A helical minibinder against a VOC domain-containing protein from Cytophagales

The surface this binder covers on its target, a VOC domain-containing protein from Cytophagales, is made largely of loops, bordered by helix and strand. It mixes hydrophobic side chains with charged ones, many of them basic. The binder, a 94-residue miniprotein, meets it with its third and fourth helices.

Target sequence: MDHSILNICLLVKDYNEAIDFYVQKLNFQLKEDTPISECKRWVTVTPGNKSECSIVLNKVDLDLEHLVGKQAGGKVLFIVQTSDVEQDYQLFLSKGVVIDQKPLNLPHGKVMIIRDLYGNKIDYIEK

Starting binder: MEEYLKIMEEILKNAPKASSKEEKEFKKTAKKLIKALKKAIKGDDKAYKEFEKLFFELMKMFAKLPKELFKRYQDFVMALFDAFDALVEQRAAQ

Here is the predicted structure of the unmutated complex.
Amino acid sequence: MDHSILNICLLVKDYNEAIDFYVQKLNFQLKEDTPISECKRWVTVTPGNKSECSIVLNKVDLDLEHLVGKQAGGKVLFIVQTSDVEQDYQLFLSKGVVIDQKPLNLPHGKVMIIRDLYGNKIDYIEK
Amino acid sequence: MEEYLKIMEEILKNAPKASSKEEKEFKKTAKKLIKALKKAIKGDDKAYKEFEKLFFELMKMFAKLPKELFKRYQDFVMALFDAFDALVEQRAAQ
């Protein structure tokens, strides 16, 4: 059986605002952006060209906006493996990304935690 | 919670006079947000909805501030994220 995780979903308030943050502030690549219907777009972003999994930006209706930024219950939403977390730290700091935890050496790697535009926690791990 | 509110209020109180229109609007919205947050902590559901609206508005403003102002307000936004997390947890426990 050949199975893999193709995408994970990120709840967003607005496609363009989320694209701008992830691409311009976090240096993600916009992979896909195609209309599905008048109100829906298929938007995927990836942290890099080696990532097997992409993030789908899933715009919510007004009644679900309270879940934006809260889908992991205050825990880390996803983890990005990086070759140089100190370089990422300096870049993100210069772009105004909120750094929840500066790079810290732990037994399993050097770890940084950032917040996205909605307050979602994202781990950056250098192994 | 009171710890995060104190941090947010002290940052706004101690900040130098705003030198740009963008910073003035950010500070104005941040003050409105703190007022809504204080009421939301006491269980005011209308204030909670207002706080959520102002939170997203403020984050858009923060992202567009001139680069030299990020350091001035990043601790405010960090405290804001922590306050919001704590408020959601408080409301879920009720």
């Amino acid at each position: 059986m050949d199975h893999s995780i193709l995408n994970i979903c990120l709840l967003v308030k607005d496609y363009n605002e989320a694209i701008d943050f992830y691409v311009q502030k976090l240096n993600f690549q916009l992979k896909e952006d195609t209309p599905i219907s008048e109100c829906k777009r298929w938007v995927t972003v990836t942290p890099g060209n080696k990532s097997e999994c992409s993030i789908v930006l899933n715009k919510v209706d007004l009644d679900l906006e309270h879940l934006v930024g809260k889908q992991a219950g205050g825990k880390v939403l996803f983890i990005v493996q990086t070759s140089d977390v100190e370089q990422d730290y300096q870049l993100f700091l210069s772009k105004g990304v909120v750094i929840d935890q500066k790079p810290l050496n732990l037994p399993h790697g050097k770890v940084m935690i950032i917040r996205d535009l909605y307050g979602n926690k994202i781990d950056y791990i250098e192994k | 919670m009171e710890e995060y509110l104190k941090i947010m209020e002290e940052i706004l109180k101690n900040a130098p006079k705003a030198s740009s229109k963008e910073e003035k609007e950010f500070k104005k919205t941040a003050k409105k947000l703190i007022k809504a947050l204080k009421k939301a902590i006491k269980g005011d559901d209308k204030a909670y909805k207002e706080f959520e609206k102002l939170f997203f508005e403020l984050m858009k403003m923060f992202a567009k501030l001139p680069k030299e102002l990020f350091k001035r307000y990043q601790d405010f936004v960090m405290a804001l994220f922590d306050a919001f997390d704590a408020l959601v947890e408080q409301r879920a426990a009720q």

All the structures and effects on binding described here are computed predictions, and none has been measured. Each trial edits the binder and is compared with the best design so far, which at first is the starting sequence.

Trial 1. D85->E, in helix 4, is expected to give a much weaker binder and is dropped. The aspartate forms salt bridges with target K70 and R115, whereas the glutamate variant cannot be placed on the target with confidence. Since the charge is unchanged, the likely problem is reach: an extra methylene may carry the carboxylate past the spot where it can serve both partners.

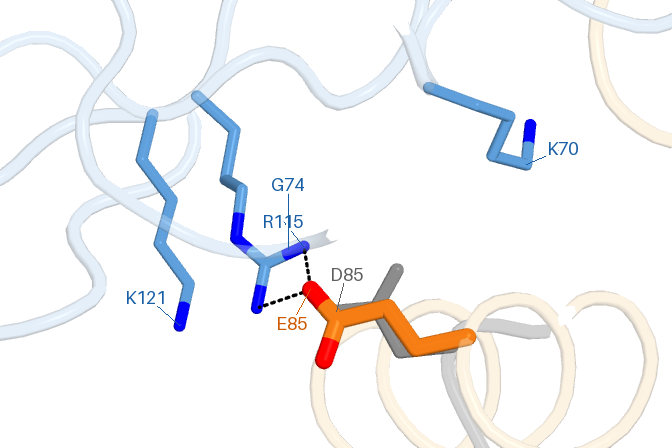
D85->E near target K70, G74, R115 and K121, with the old side chain gray, the new one orange and target residues blue. Here and below, any dashes link polar atoms that lie close in one sampled model; the text follows the consensus of the predictions, so the two can differ.

Trial 2. With M78->Y, also in helix 4, the design is expected to bind far more weakly, so methionine stays. M78 rests against target V98, and with tyrosine there is no reliable model of the complex. A flexible methionine can mold itself around a branched valine in a way that a rigid ring probably cannot.

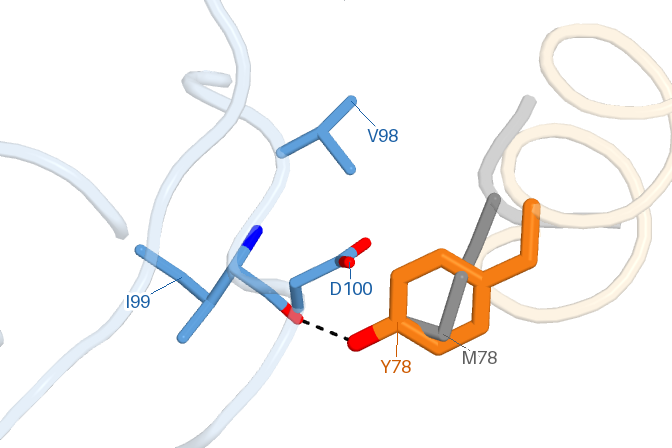
M78->Y beside target V98, I99 and D100.

Trial 3. F55->M and F56->Y go into helix 3 together. A weaker binder is expected, and neither is kept. Both phenylalanines lie against target Y118, and F56 also meets target K13 and V68. The variant has no dependable bound position. One edit removes a ring and the other makes a ring more polar, but this trial cannot apportion the loss.

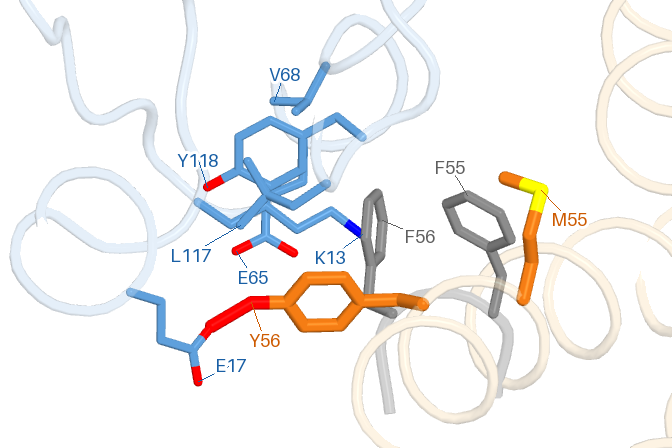
F55->M and F56->Y with target K13, E17, E65, V68, L117 and Y118.

Trial 4. F56->Y on its own is expected to make a much weaker binder and is discarded. The fit against target K13, V68 and Y118 gives way to an uncertain placement, so the hydroxyl alone is enough to do harm, perhaps by crowding the site or being buried without a partner. With both complexes so uncertain, I would not read the milder loss in trial 3 as a rescue by M55.

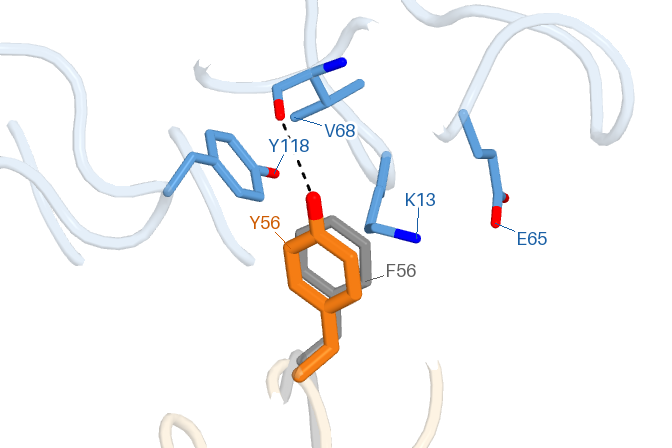
F56->Y among target K13, E65, V68 and Y118.

Trial 5. K60->R in helix 3 and F84->Y in helix 4 are together expected to make a stronger binder, and both are carried forward. Like the lysine, R60 lies along target E17 and forms a salt bridge with it, though it also comes near the positive charge of target K13. Y84 leans on target K70 as the phenylalanine did. Arginine offers a carboxylate more hydrogen-bonding options, and tyrosine suits a polar edge, but neither edit can be credited separately here.

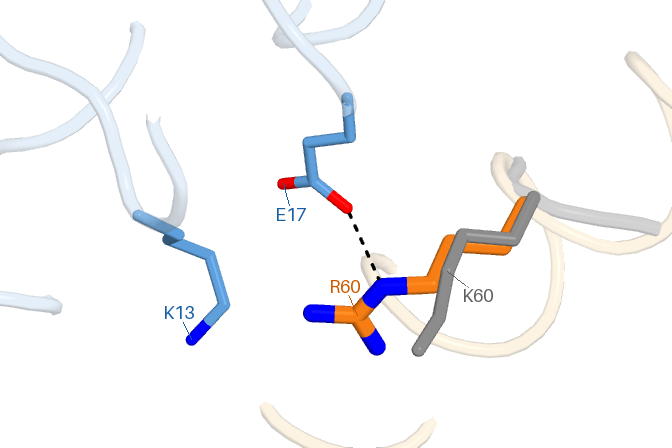
K60->R with target K13 and E17.

Trial 6. For F55->I, in helix 3, the expectation is a weaker binder, and phenylalanine is retained. The ring reaches target Y118, while isoleucine makes no consistent contact. The interface also shifts: binder F56 loses target K13 and V68, and binder M78 loses target V98. New contacts form from binder M59, F62 and F70 to target V98, G96 and S94 respectively, but apparently do not compensate. F55 seems to help set how the whole binder sits.

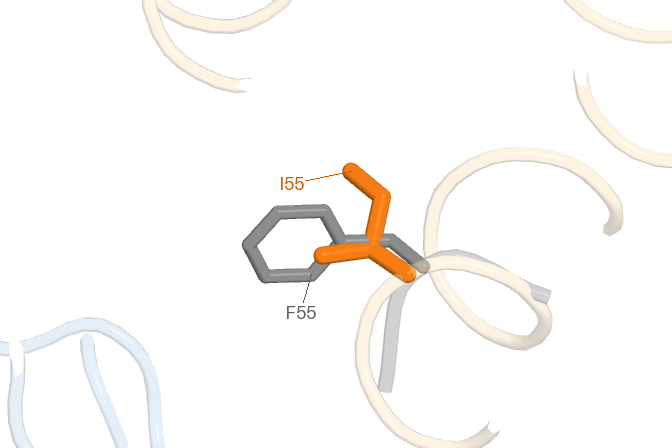
F55->I, with the old binder laid onto the new pose and no target residue near enough to draw.

Trial 7. E52->Q, in helix 3, is expected to yield a stronger binder and joins the best design so far. Either side chain only grazes target H66, so the contacts do not explain the gain. Removing a negative charge in the neighborhood of target E65 might help, though that is conjecture.

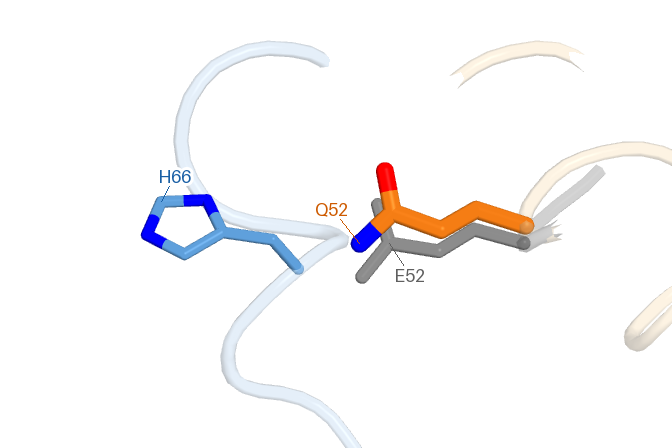
E52->Q next to target H66.

Trial 8. The helix 4 edit F81->M is expected to weaken binding and is not adopted. In the best design so far, F81 sits against target V98, R115, Y118 and G119. Methionine keeps the others but loses Y118. Hydrophobicity alone seems insufficient here, and the breadth of the ring is probably what lets it span the patch.

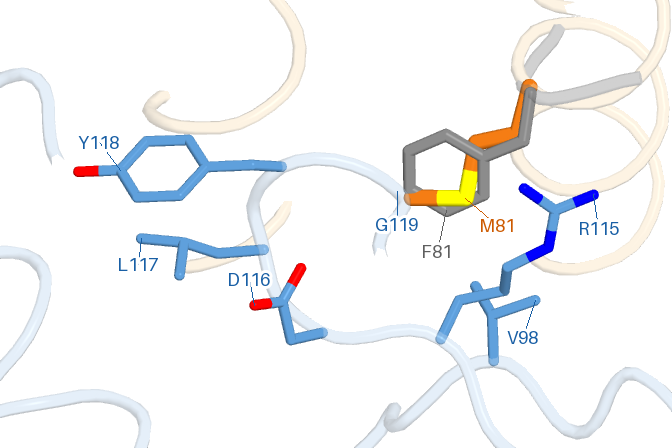
F81->M with target V98, R115, D116, L117, Y118 and G119.

Trial 9. Q52->N shortens the helix 3 amide, and a weaker binder is expected, so Q52 remains. Asparagine brushes target H66 as lightly as glutamine does, but binder M59 loses its contact with target L117. Asparagine is less at home in a helix and may disturb helix 3 a little. Neutrality is evidently not all that matters at this position.

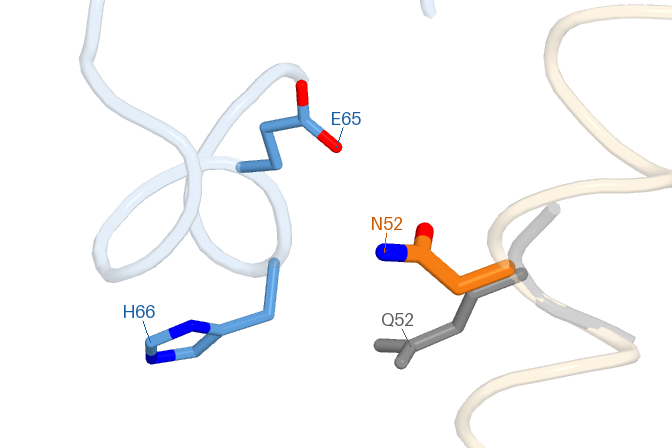
Q52->N near target E65 and H66.

Trial 10. After L69->F, in helix 4, the design is expected to bind about as well as before, and leucine is left in place. Neither residue has a lasting contact with the target, so the added hydrophobic surface presumably has nothing there to cover.

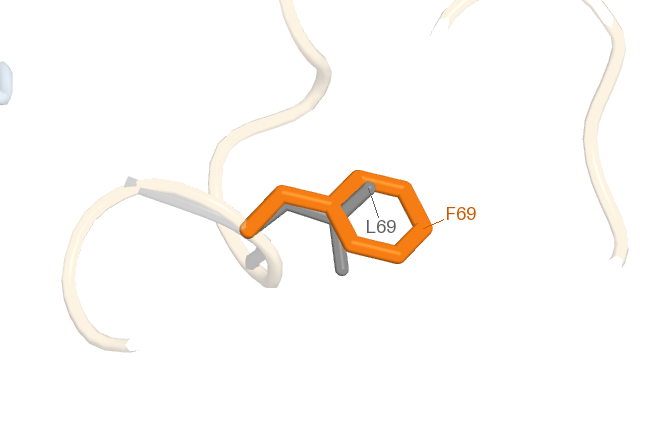
L69->F, with no target residue close enough to be drawn.

Trial 11. M59->F in helix 3 is paired with Y84->L in helix 4. The result is expected to be a far weaker binder, and both edits are dropped. M59 touches target L117 and Y84 lies against target K70, but the variant finds no convincing position on the target. A stiff ring at 59 may not fit, or leucine at 84 may cover the lysine poorly. The two effects cannot be separated.

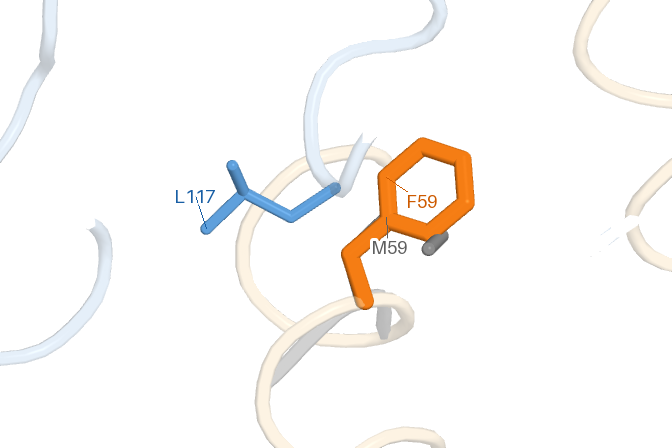
M59->F near target L117, with the variant laid onto the earlier design's pose.

Trial 12. V88->Y, further along helix 4, leaves expected binding essentially unchanged, and valine stays. Both side chains contact target K70, and the larger one picks up no new partner. This position appears to have room for a ring but little use for one.

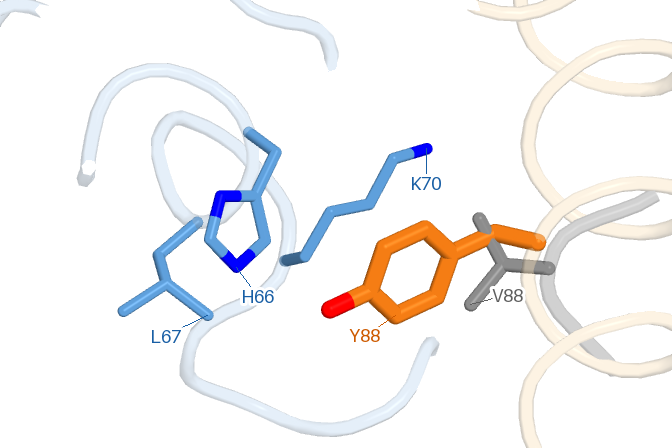
V88->Y beside target H66, L67 and K70.

Trial 13. F56->G, in helix 3, is expected to produce a much weaker binder and is set aside. F56 at this stage nestles among target K13, E65, V68 and Y118, and without it the binder cannot be docked reliably. Glycine removes all that packing and may loosen the helix too. Taken with the tyrosine result, this suggests a site closely matched to phenylalanine.

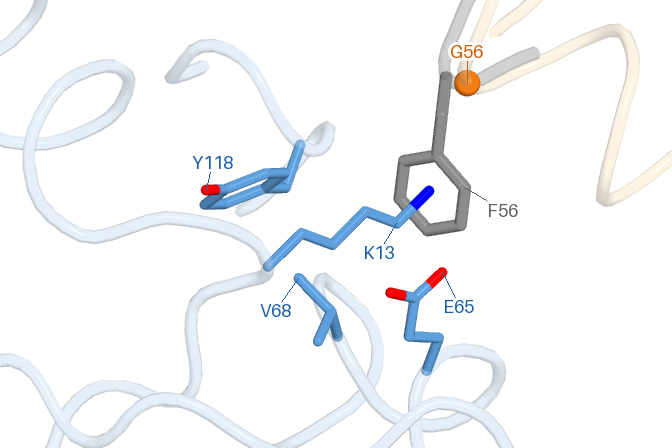
F56->G among target K13, E65, V68 and Y118.

Trial 14. Combining F55->Y in helix 3 with F81->M in helix 4 is expected to give a far weaker binder, so neither is kept. Both original rings touch target Y118, with F81 also covering target V98, R115 and G119, and the variant's placement is uncertain. The loss exceeds that from F81->M alone, which suggests that the hydroxyl at 55 adds to the harm, at least in this pairing.

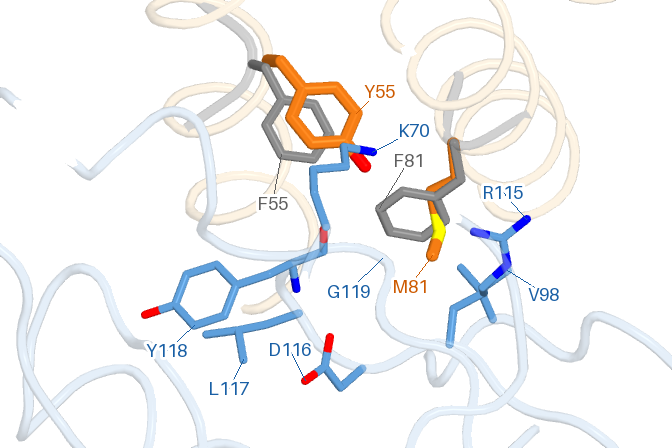
F55->Y and F81->M, with the variant laid onto the earlier design's pose, near target K70, V98 and R115 through G119.

Trial 15. With Q74->L in helix 4, a much weaker binder is expected, and glutamine is retained. Q74 lies over target G96 and hydrogen-bonds to the backbone of target V97. The leucine variant gives no trustworthy complex. Although this loop is rich in valine, its backbone is polar, and leucine would probably cover it without replacing the hydrogen bond.

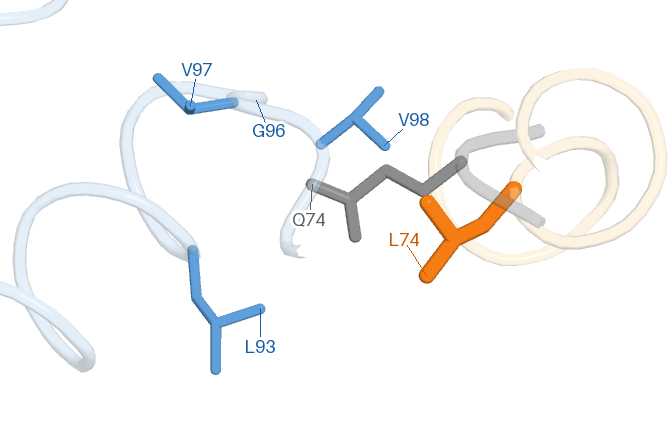
Q74->L with target L93, G96, V97 and V98.

Trial 16. F81->Q, in helix 4, is expected to weaken binding greatly and is discarded. The ring's contacts with target V98, R115, Y118 and G119 give way to a poorly defined complex. Methionine, still nonpolar, costs less at this position, so the site seems to need hydrophobic character first and an aromatic shape as well.

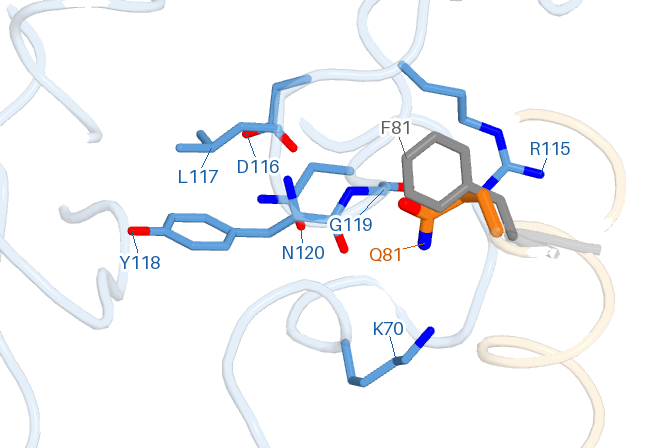
F81->Q, with the variant laid onto the earlier design's pose, near target K70 and R115 through N120.

Trial 17. A63->Y, in helix 3, is expected to make a stronger binder and becomes part of the best design so far. The alanine, which hydrogen-bonds through backbone to target K25 in the starting model, by now only skims that residue. Tyrosine reaches target F21, G96 and L117 and hydrogen-bonds to the G96 backbone. It appears to fill unused hydrophobic space while finding a partner for its hydroxyl. Binder R60 also no longer sits near the like charge of target K13.

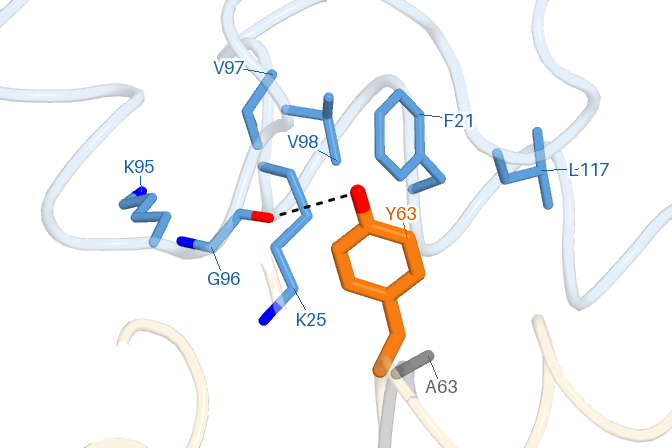
A63->Y with target F21, K25, K95, G96, V97, V98 and L117.

Trial 18. R60->K restores the original helix 3 residue and is expected to give a weaker binder, so arginine stays. Lysine keeps the salt bridge to target E17 and lies against it, and binder F62 and F70 gain contacts with target V98 and V97 respectively. However, binder M59 loses target L117, and binder Y63 loses both its packing and its hydrogen bond with target G96. Arginine therefore earns its place in this background, perhaps by holding helix 3 where those neighbors can engage.

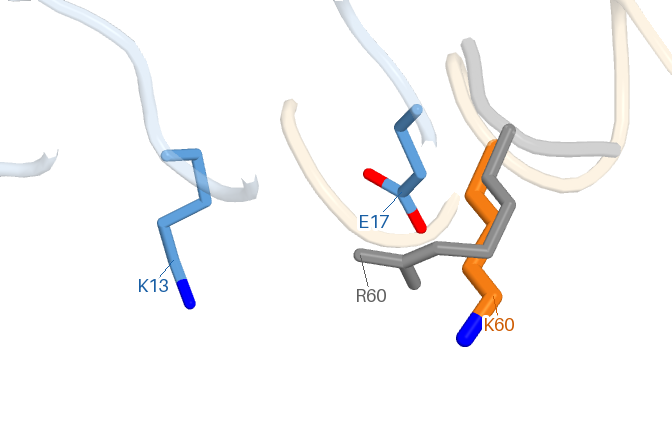
R60->K with target K13 and E17.

The best design overall is the one from trial 17, carrying E52->Q, K60->R, A63->Y and F84->Y. It is expected to be a much stronger binder than the starting design, and its interface is modelled with confidence.

Final binder: MEEYLKIMEEILKNAPKASSKEEKEFKKTAKKLIKALKKAIKGDDKAYKEFQKLFFELMRMFYKLPKELFKRYQDFVMALFDAYDALVEQRAAQ

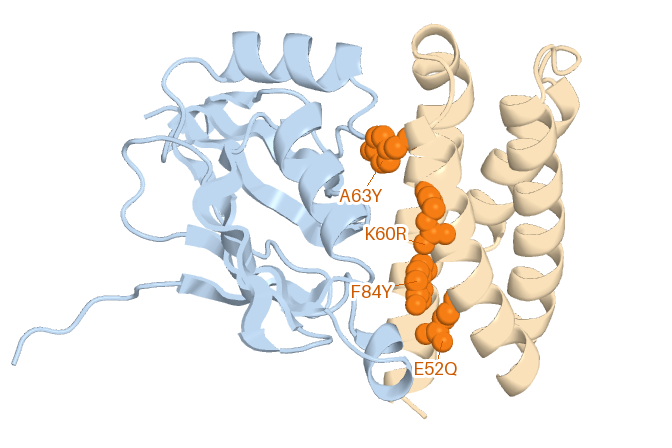
The final complex, with the target pale blue, the binder pale orange and the side chains that differ from the start as orange spheres.

What the predictions favor against this target is a closely fitted hydrophobic center. Binder F55, F56 and F81 gather around target Y118, and phenylalanine is preferred to everything tried at those positions. Binder M78 and V77 cover target V98, M59 meets target L117, and F70 rests on target K95 and G96. Of these, V77 and F70 are untested, and M59 is changed only as part of a pair.

Around that center, the predictions favor polar groups of the right length. The target's backbone at G96 and V97 takes hydrogen bonds from binder Y63 and Q74. Target K70 and R115 suit a short aspartate at binder position 85, supported by the bridge from binder D82 to R115, while target E17 is better served by arginine than lysine at 60. Glutamine is preferred at 52, for reasons that remain unclear. Binder Y84 lies against target K70, though its own contribution is never isolated.

The things to avoid are shrinking the central rings, adding polarity at 56 or 81, putting tyrosine at 78, lengthening the acid at 85 and making 74 hydrophobic. Extra bulk at 69 or 88 brings no predicted gain. It is favored at 63, where the ring finds both an unoccupied surface and a hydrogen-bond partner.